Student: The target is a putative Se/S carrier protein-like domain-containing protein from Bacillota: MHIHMSIILVLSSVTYALKSQELLKKNNIYASLTRSPAVKAVKGCGYGLLIPASQEMRAIQILQNAGVNIIGIIS

The starting binder is a nanobody, numbered sequentially: EVQLVESGGGLVQPGRSLTLSCAASGFIIGIRSMGWYRQAPGKQRELVAAILRDATSYADSVKGRFTISRDNAKNSIYLQMNSLRPEDTALYYCAALHYYGRITFYWGQGTQVTVSS

Modelled complex:
């Protein structure tokens, strides 16, 4: 299985992660919440959103337009 | 200096095809996220097609008709547009994500596609 088929967007808090998940869902991008060791390495209290790799550009634009700061990306 | 330069736009009849090209300079596109956006008069800019590595995605309105591709040897991406409709008339922009510092978008200046009888 090719791990490069998904990416993780790292957010600074659970509040931002839940806001982001809802915004993406409204735009038909379905994200899974994760706190894997890789997310914690970016920021210990951070939360990750796992999305399809093909949706990276669209997801980032949606979140940035809504003022959400993406603090890292795990590929 | 980072540049994205689109080409291949033009005036075509409905049902015909065009291929758009986007040549990148000042950076190597590699496997990074690249895409095509379009903006019709009076409408918001919308994502038409995106590619990250081998993964692609398309707006519902163009699925089955448009194909995005990447050629790393030419440091370029392409949009093959088949079965063009008047509704595809727009200024088409190449976009690339840049991850240095903050996540930012690089944009080209656009190439016009006009589909009309």
């Amino acid at each position: 299985m090719h791990i490069h088929m998904s990416i993780i967007l790292v957010l600074s808090s659970v509040t931002y992660a839940l806001k982001s998940q809802e915004l993406l869902k409204k735009n038909n991008i379905y994200a899974s919440l994760t706190r894997s060791p890789a997310v914690k390495a970016v920021k210990g209290c951070g939360y990750g959103l796992l999305i399809p790799a093909s949706q990276e550009m669209r997801a980032i634009q949606i979140l940035q337009n809504a003022g959400v700061n993406i603090i890292g990306i795990i590929s | 200096e980072v540049q994205l330069v689109e080409s291949g736009g033009g005036l075509v009849q409905p049902g015909r095809s065009l291929t758009l090209s986007c040549a990148a300079s000042g950076f190597i596109i590699g496997i990074r996220s690249m895409g095509w956006y379009r903006q019709a008069p009076g409408k918001q800019r919308e994502l038409v097609a995106a590619i990250l590595r081998d993964a692609t995605s398309y707006a519902d309105s163009v699925k089955g008709r448009f194909t995005i591709s990447r050629d790393n040897a030419k440091n370029s991406i392409y949009l093959q547009m088949n079965s063009l409709r008047p509704e595809d008339t727009a200024l088409y922009y190449c976009a690339a994500l840049h991850y240095y510092g903050r996540i930012t978008f690089y944009w080209g200046q656009g190439t016009q596609v006009t589909v009309s009888s």

All structures and binding verdicts here are computed predictions, with no experiment behind them.

Hypothetically, would A50L make this binder worse or better at binding?

Tutor: Far worse, by prediction. The binder's Ala50, in CDR2, only grazes target Ser54 and Met57, and with leucine no reliable complex emerges. There is probably little room here.

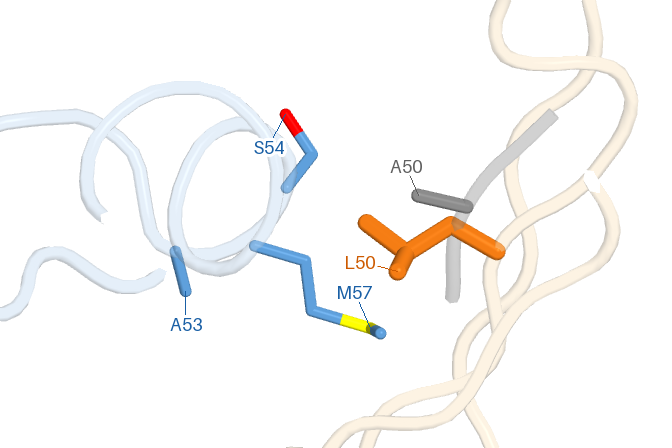
A50L near target Ala53, Ser54 and Met57, with the old side chain gray, the new one orange and target residues blue. Only one of the repeated predictions is pictured each time, with dashes for its possible hydrogen bonds; the text follows the consensus of the predictions, so the two can differ.

Student: What verdict would you give L52W?

Tutor: Neutral; predicted binding is flat. Leu52 in CDR2 rests against target Ala53 and Glu56. Tryptophan keeps Ala53 and exchanges Glu56 for target His4 and Ile7, apparently an even trade.

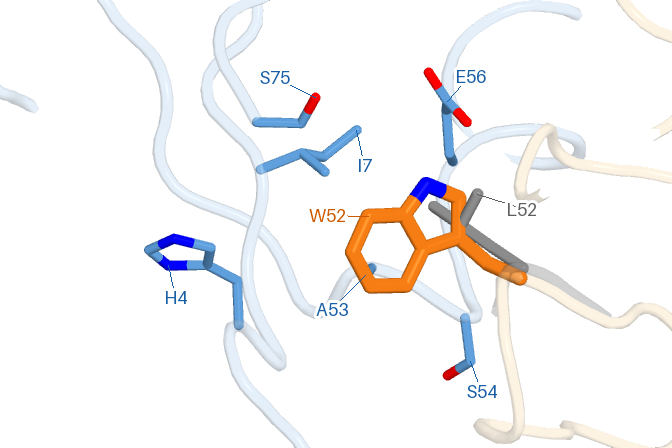
L52W with target His4, Ile7, Ala53 and Glu56.

Student: Say A95D goes into the binder. Gain, loss, or no real change?

Tutor: A large predicted loss. Ala95 in CDR3 sits against target Met57, and the aspartate variant has no convincing placement. Burying a charge beside that greasy side chain is likely costly.

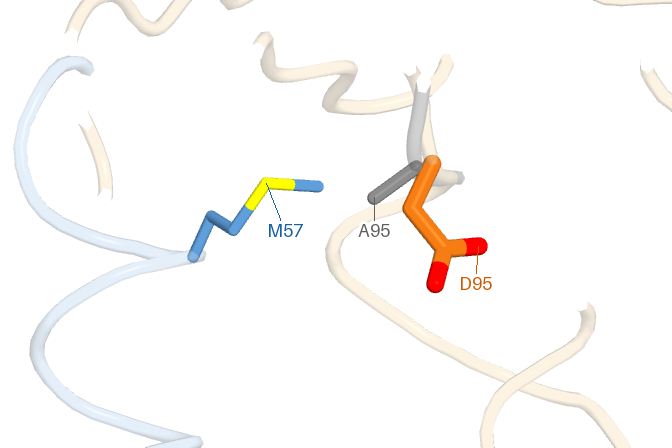
A95D laid onto the earlier design's pose, beside target Met57.

Student: Is I103V a neutral change for binding?

Tutor: No, it's predicted to be detrimental. Ile103 in CDR3 contacts target Ile60, Ile70 and Ile73. Valine keeps the backbone hydrogen bond to target Gln64 but loses Ile70, while binder Tyr99 stops packing against target Glu56. This hydrophobic patch seems to reward isoleucine's extra carbon.

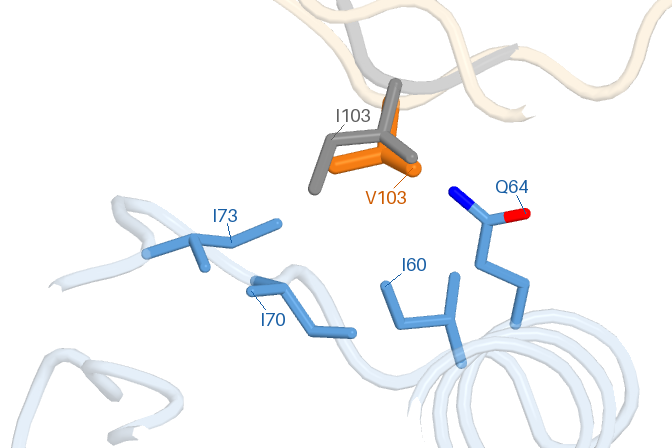
I103V with target Ile60, Gln64, Ile70 and Ile73.

Student: Rate T56H: helps, hurts, or neutral?

Tutor: Neutral, as modelled. Threonine and histidine at this CDR2 position both merely brush target Ser54, so little changes.

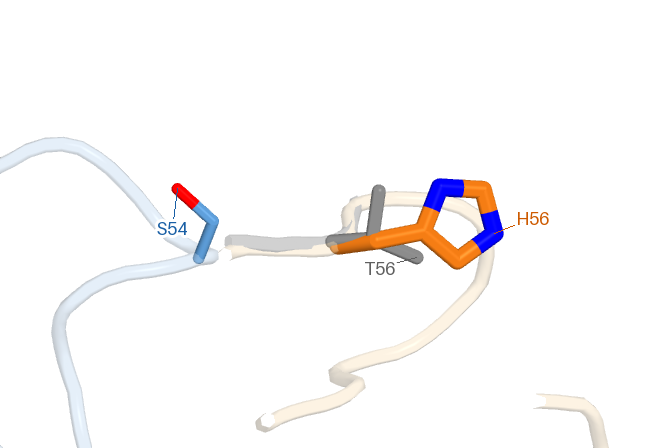
T56H beside target Ser54.

Student: Does L52A leave affinity intact?

Tutor: Yes, predicted affinity is about the same. Alanine keeps target Ala53 but loses Glu56, and target Met57 gains contact with binder Ser33 while losing binder Ala95. Leucine's bulk appears dispensable.

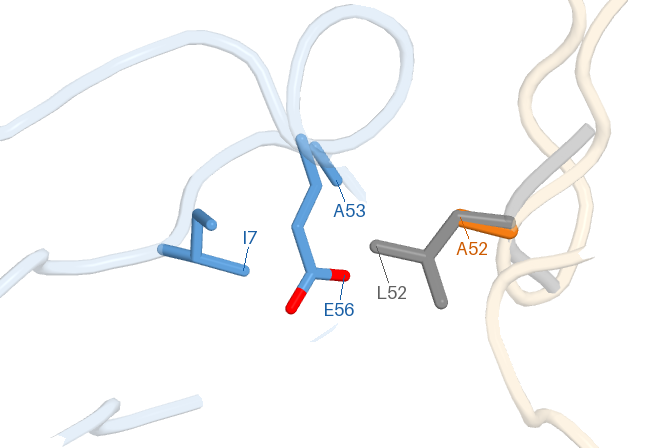
L52A with target Ile7, Ala53 and Glu56.

Student: Would T56S/L97E make binding worse or better?

Tutor: Far worse, in the prediction. Binder Thr56 hardly meets the target, whereas Leu97 in CDR3 lies against target Glu56, Met57 and Ile60. The variant finds no dependable binding position. A negative charge among hydrophobic residues and beside another glutamate is the likelier cause, though the replacements aren't separated.

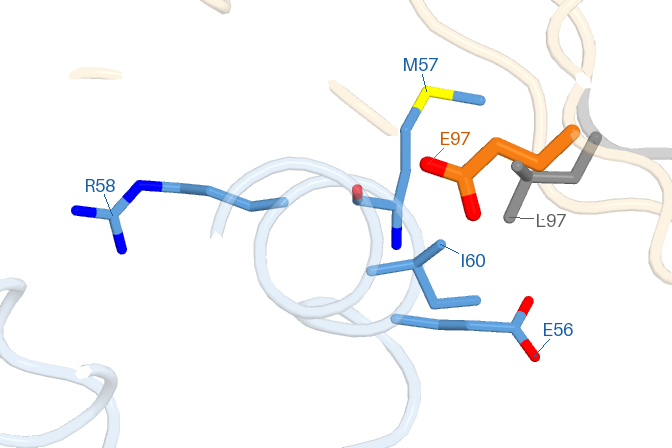
L97E laid onto the earlier design's pose, near target Glu56, Met57 and Ile60.

Student: What's your verdict on S33W?

Tutor: Unfavourable; predicted binding falls sharply. Ser33 in CDR1 hydrogen-bonds to target Glu56. Tryptophan removes that hydroxyl and probably crowds the site, and no credible complex remains.

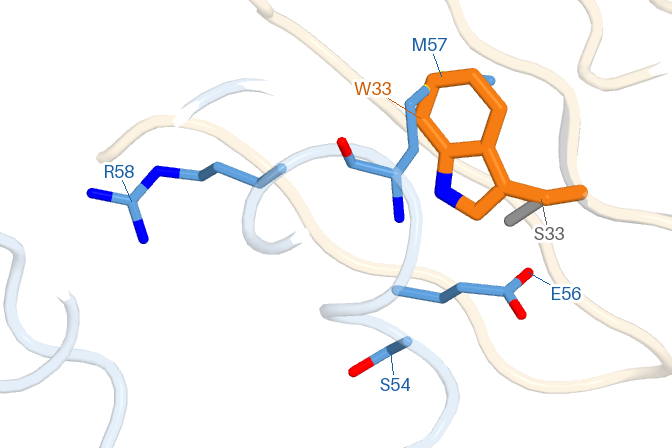
S33W laid onto the earlier design's pose, near target Ser54, Glu56 and Met57.

Student: Suppose the binder carries S57D. Gain, loss, or no real change?

Tutor: A predicted gain. Ser57 in CDR2 hydrogen-bonds to the backbone of target Ser54. Aspartate gives up that bond, still touches Ser54, and forms a salt bridge with target Arg58, which also gains a backbone hydrogen bond with binder Tyr58. Pairing opposite charges plausibly explains the benefit. This variant becomes the running best.

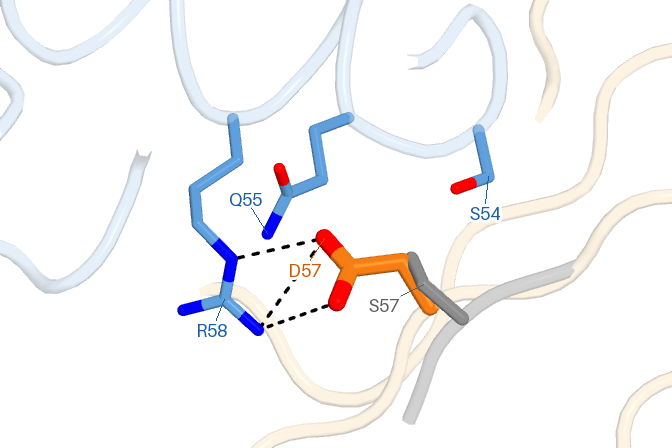
S57D with target Ser54, Gln55 and Arg58.

Student: On that background, is A55T/F105N neutral?

Tutor: No, it's computed to be detrimental. Binder position 55 contacts target Ser54 either way. Phe105 in CDR3 covers target Met57, Ile60 and Gln61, while asparagine scarcely reaches Met57. Binder Tyr58, Leu97 and Tyr99 each lose a contact too. Losing the ring over the target helix may be responsible, but this step doesn't isolate it.

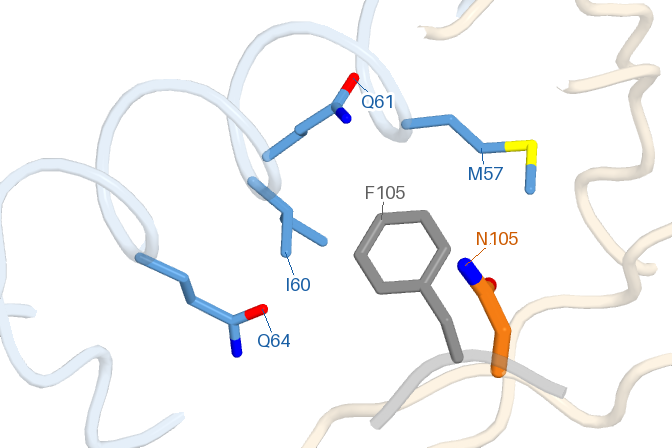
F105N with target Met57, Ile60, Gln61 and Gln64.

Student: Does Y99H help, hurt, or count as neutral?

Tutor: Neutral, by prediction. Tyr99 in CDR3 touches target Ile73 and Glu56, hydrogen-bonding to the latter. Histidine retains only Ile73, suggesting that this bond adds little.

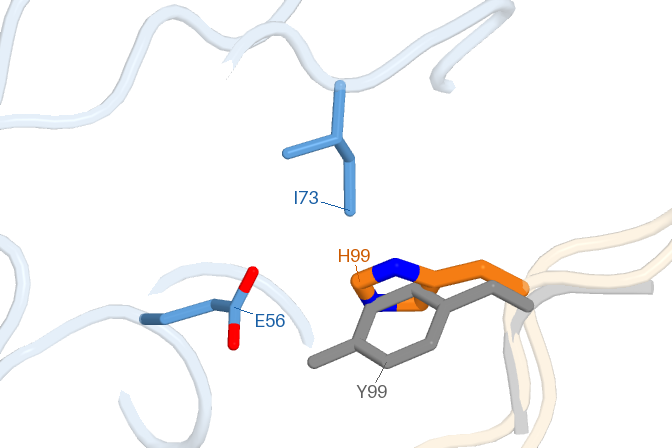
Y99H with target Glu56 and Ile73.

Student: Does F105W leave affinity unchanged?

Tutor: No, predicted affinity actually increases. Tryptophan preserves phenylalanine's packing against target Met57, Ile60 and Gln61 and adds a hydrogen bond to Gln64; its ring carries an NH donor that phenylalanine lacks. Binder Leu97 and Tyr99 lose target Glu56, while Tyr99 gains target Gly72. The broader ring and new bond seem to outweigh those losses, and F105W joins S57D in the running best.

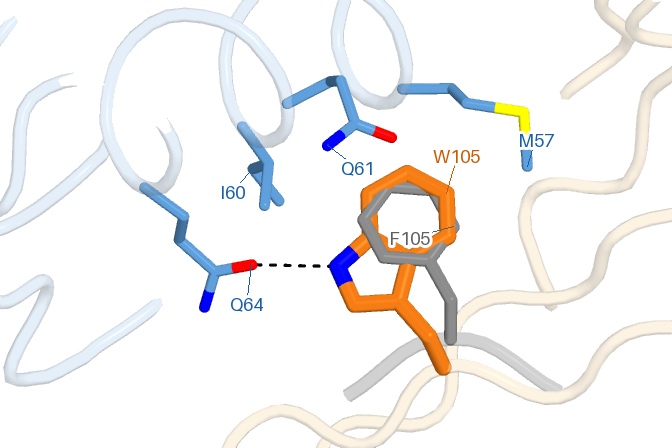
F105W with target Met57, Ile60, Gln61 and Gln64.

Student: Hypothetically, is binding worse or better with L52V/Y99F?

Tutor: Neither, as modelled. Valine only skims target Ala53, Ser54 and Glu56, a looser fit than leucine's, while phenylalanine keeps tyrosine's contacts with target Gly72 and Ile73. Binder Arg32 picks up target Glu56 and Ile73, binder Leu97 regains Glu56, and binder Leu47 loses target Met57. These shifts may cancel out, and the running best stays.

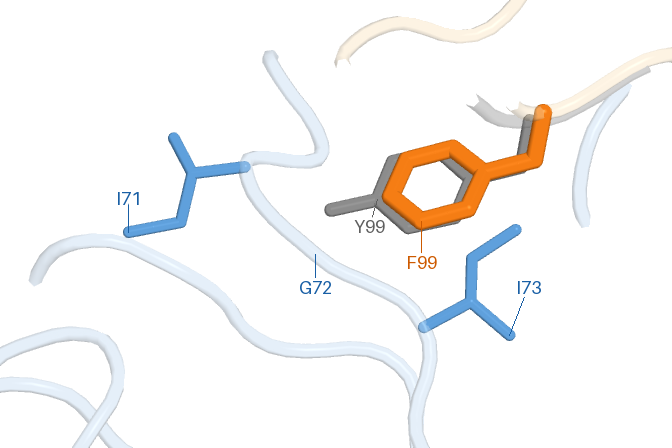
Y99F with target Ile71, Gly72 and Ile73.

Student: What verdict does T56S/L97D get?

Tutor: Unfavourable; expected binding drops steeply. Binder Thr56 is peripheral, but binder Leu97 rests on target Met57 and Ile60, and the variant has no trustworthy bound arrangement. As with glutamate, an acid probably suits this oily surface poorly, although both steps also include T56S.

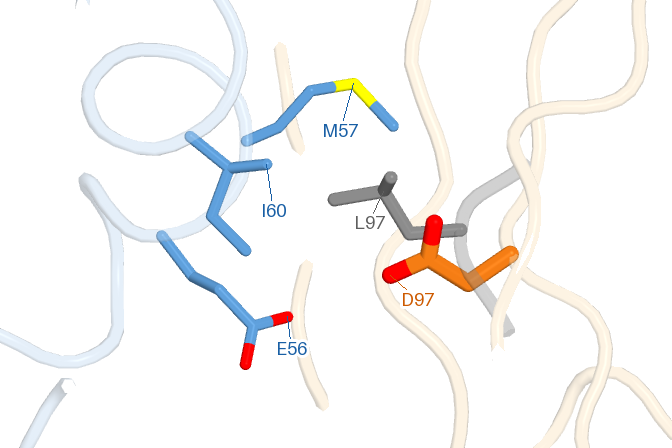
L97D laid onto the earlier design's pose, near target Glu56, Met57 and Ile60.

Student: Say we introduce L52Y/D54T. Gain, loss, or no real change?

Tutor: A predicted gain, making this the running best. Tyrosine keeps leucine's contact with target Ala53 but not Glu56, and binder position 54 has no stable target contact before or after. Elsewhere, binder Arg32 gains packing against target Glu56 and Ile73 and a hydrogen bond to Ser75, while binder Leu47 and Leu97 lose target Met57. The replaced residues' own contacts don't explain the gain. It may be indirect, and neither replacement can take sole credit.

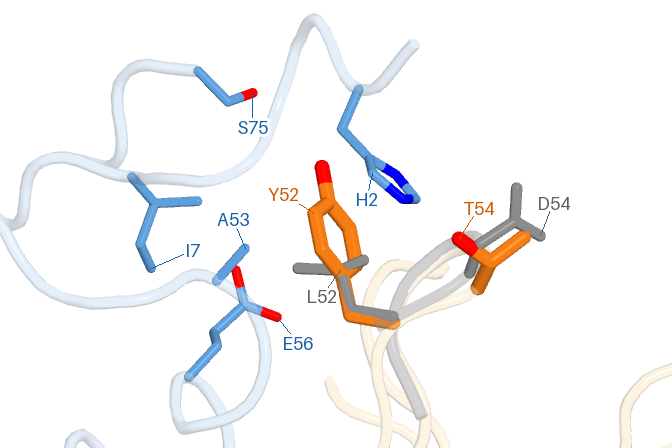
L52Y/D54T with target Ile7, Ala53, Glu56 and Ser75.

Student: Is A50K neutral as far as binding goes?

Tutor: No, it's predicted to be severely detrimental. Binder Ala50 now nestles against target Met57, and lysine leaves no reliable complex. Since uncharged leucine also fares badly, size is the likely shared problem, with charge perhaps adding to it.

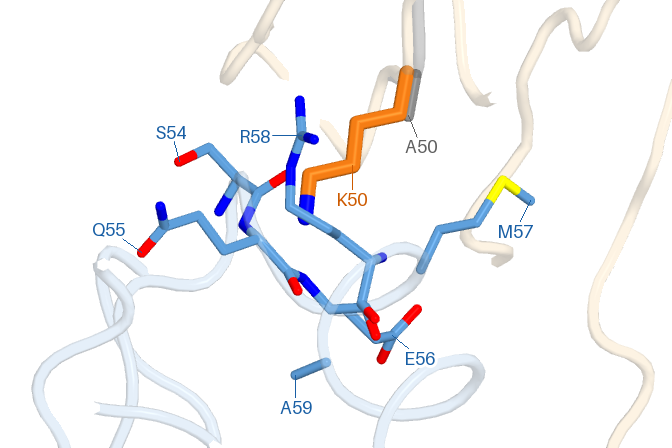
A50K laid onto the earlier design's pose, near target Ser54, Met57 and Arg58.

Student: Which design comes out best overall?

Tutor: The one carrying L52Y/D54T/S57D/F105W: EVQLVESGGGLVQPGRSLTLSCAASGFIIGIRSMGWYRQAPGKQRELVAAIYRTATDYADSVKGRFTISRDNAKNSIYLQMNSLRPEDTALYYCAALHYYGRITWYWGQGTQVTVSS

It is predicted to bind far better than the start, with a confidently modelled interface.

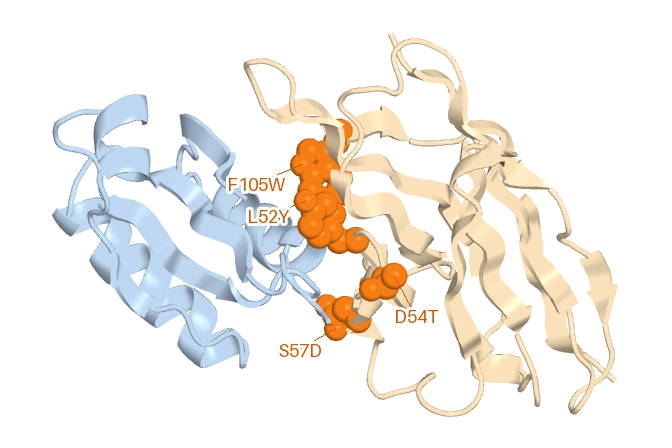
The whole final complex, with the target pale blue, the binder pale orange and side chains that differ from the start as orange spheres.

Student: So what does this target want from a binder?

Tutor: The predictions favour hydrophobic cover over the target's helical Met57 and Ile60 and nearby Ile70 and Ile73. On the binder, that means leucine at 97, isoleucine rather than valine at 103, and a large aromatic at 105, preferably tryptophan, which also bonds to target Gln64.

Around that core, they favour matched polar partners: binder Asp57 for target Arg58, and binder Ser33 and Arg32 for target Glu56. Framework Tyr37 and Leu47 also meet the helix, though neither they nor Arg32 are varied. Binder positions 52, 56 and 99 tolerate some variety, with Tyr52 and Thr54 favoured as a pair.

They disfavour bulk at binder positions 33 and 50, and acidic side chains at 95 and probably 97, where a charge would face the target's hydrophobic surface.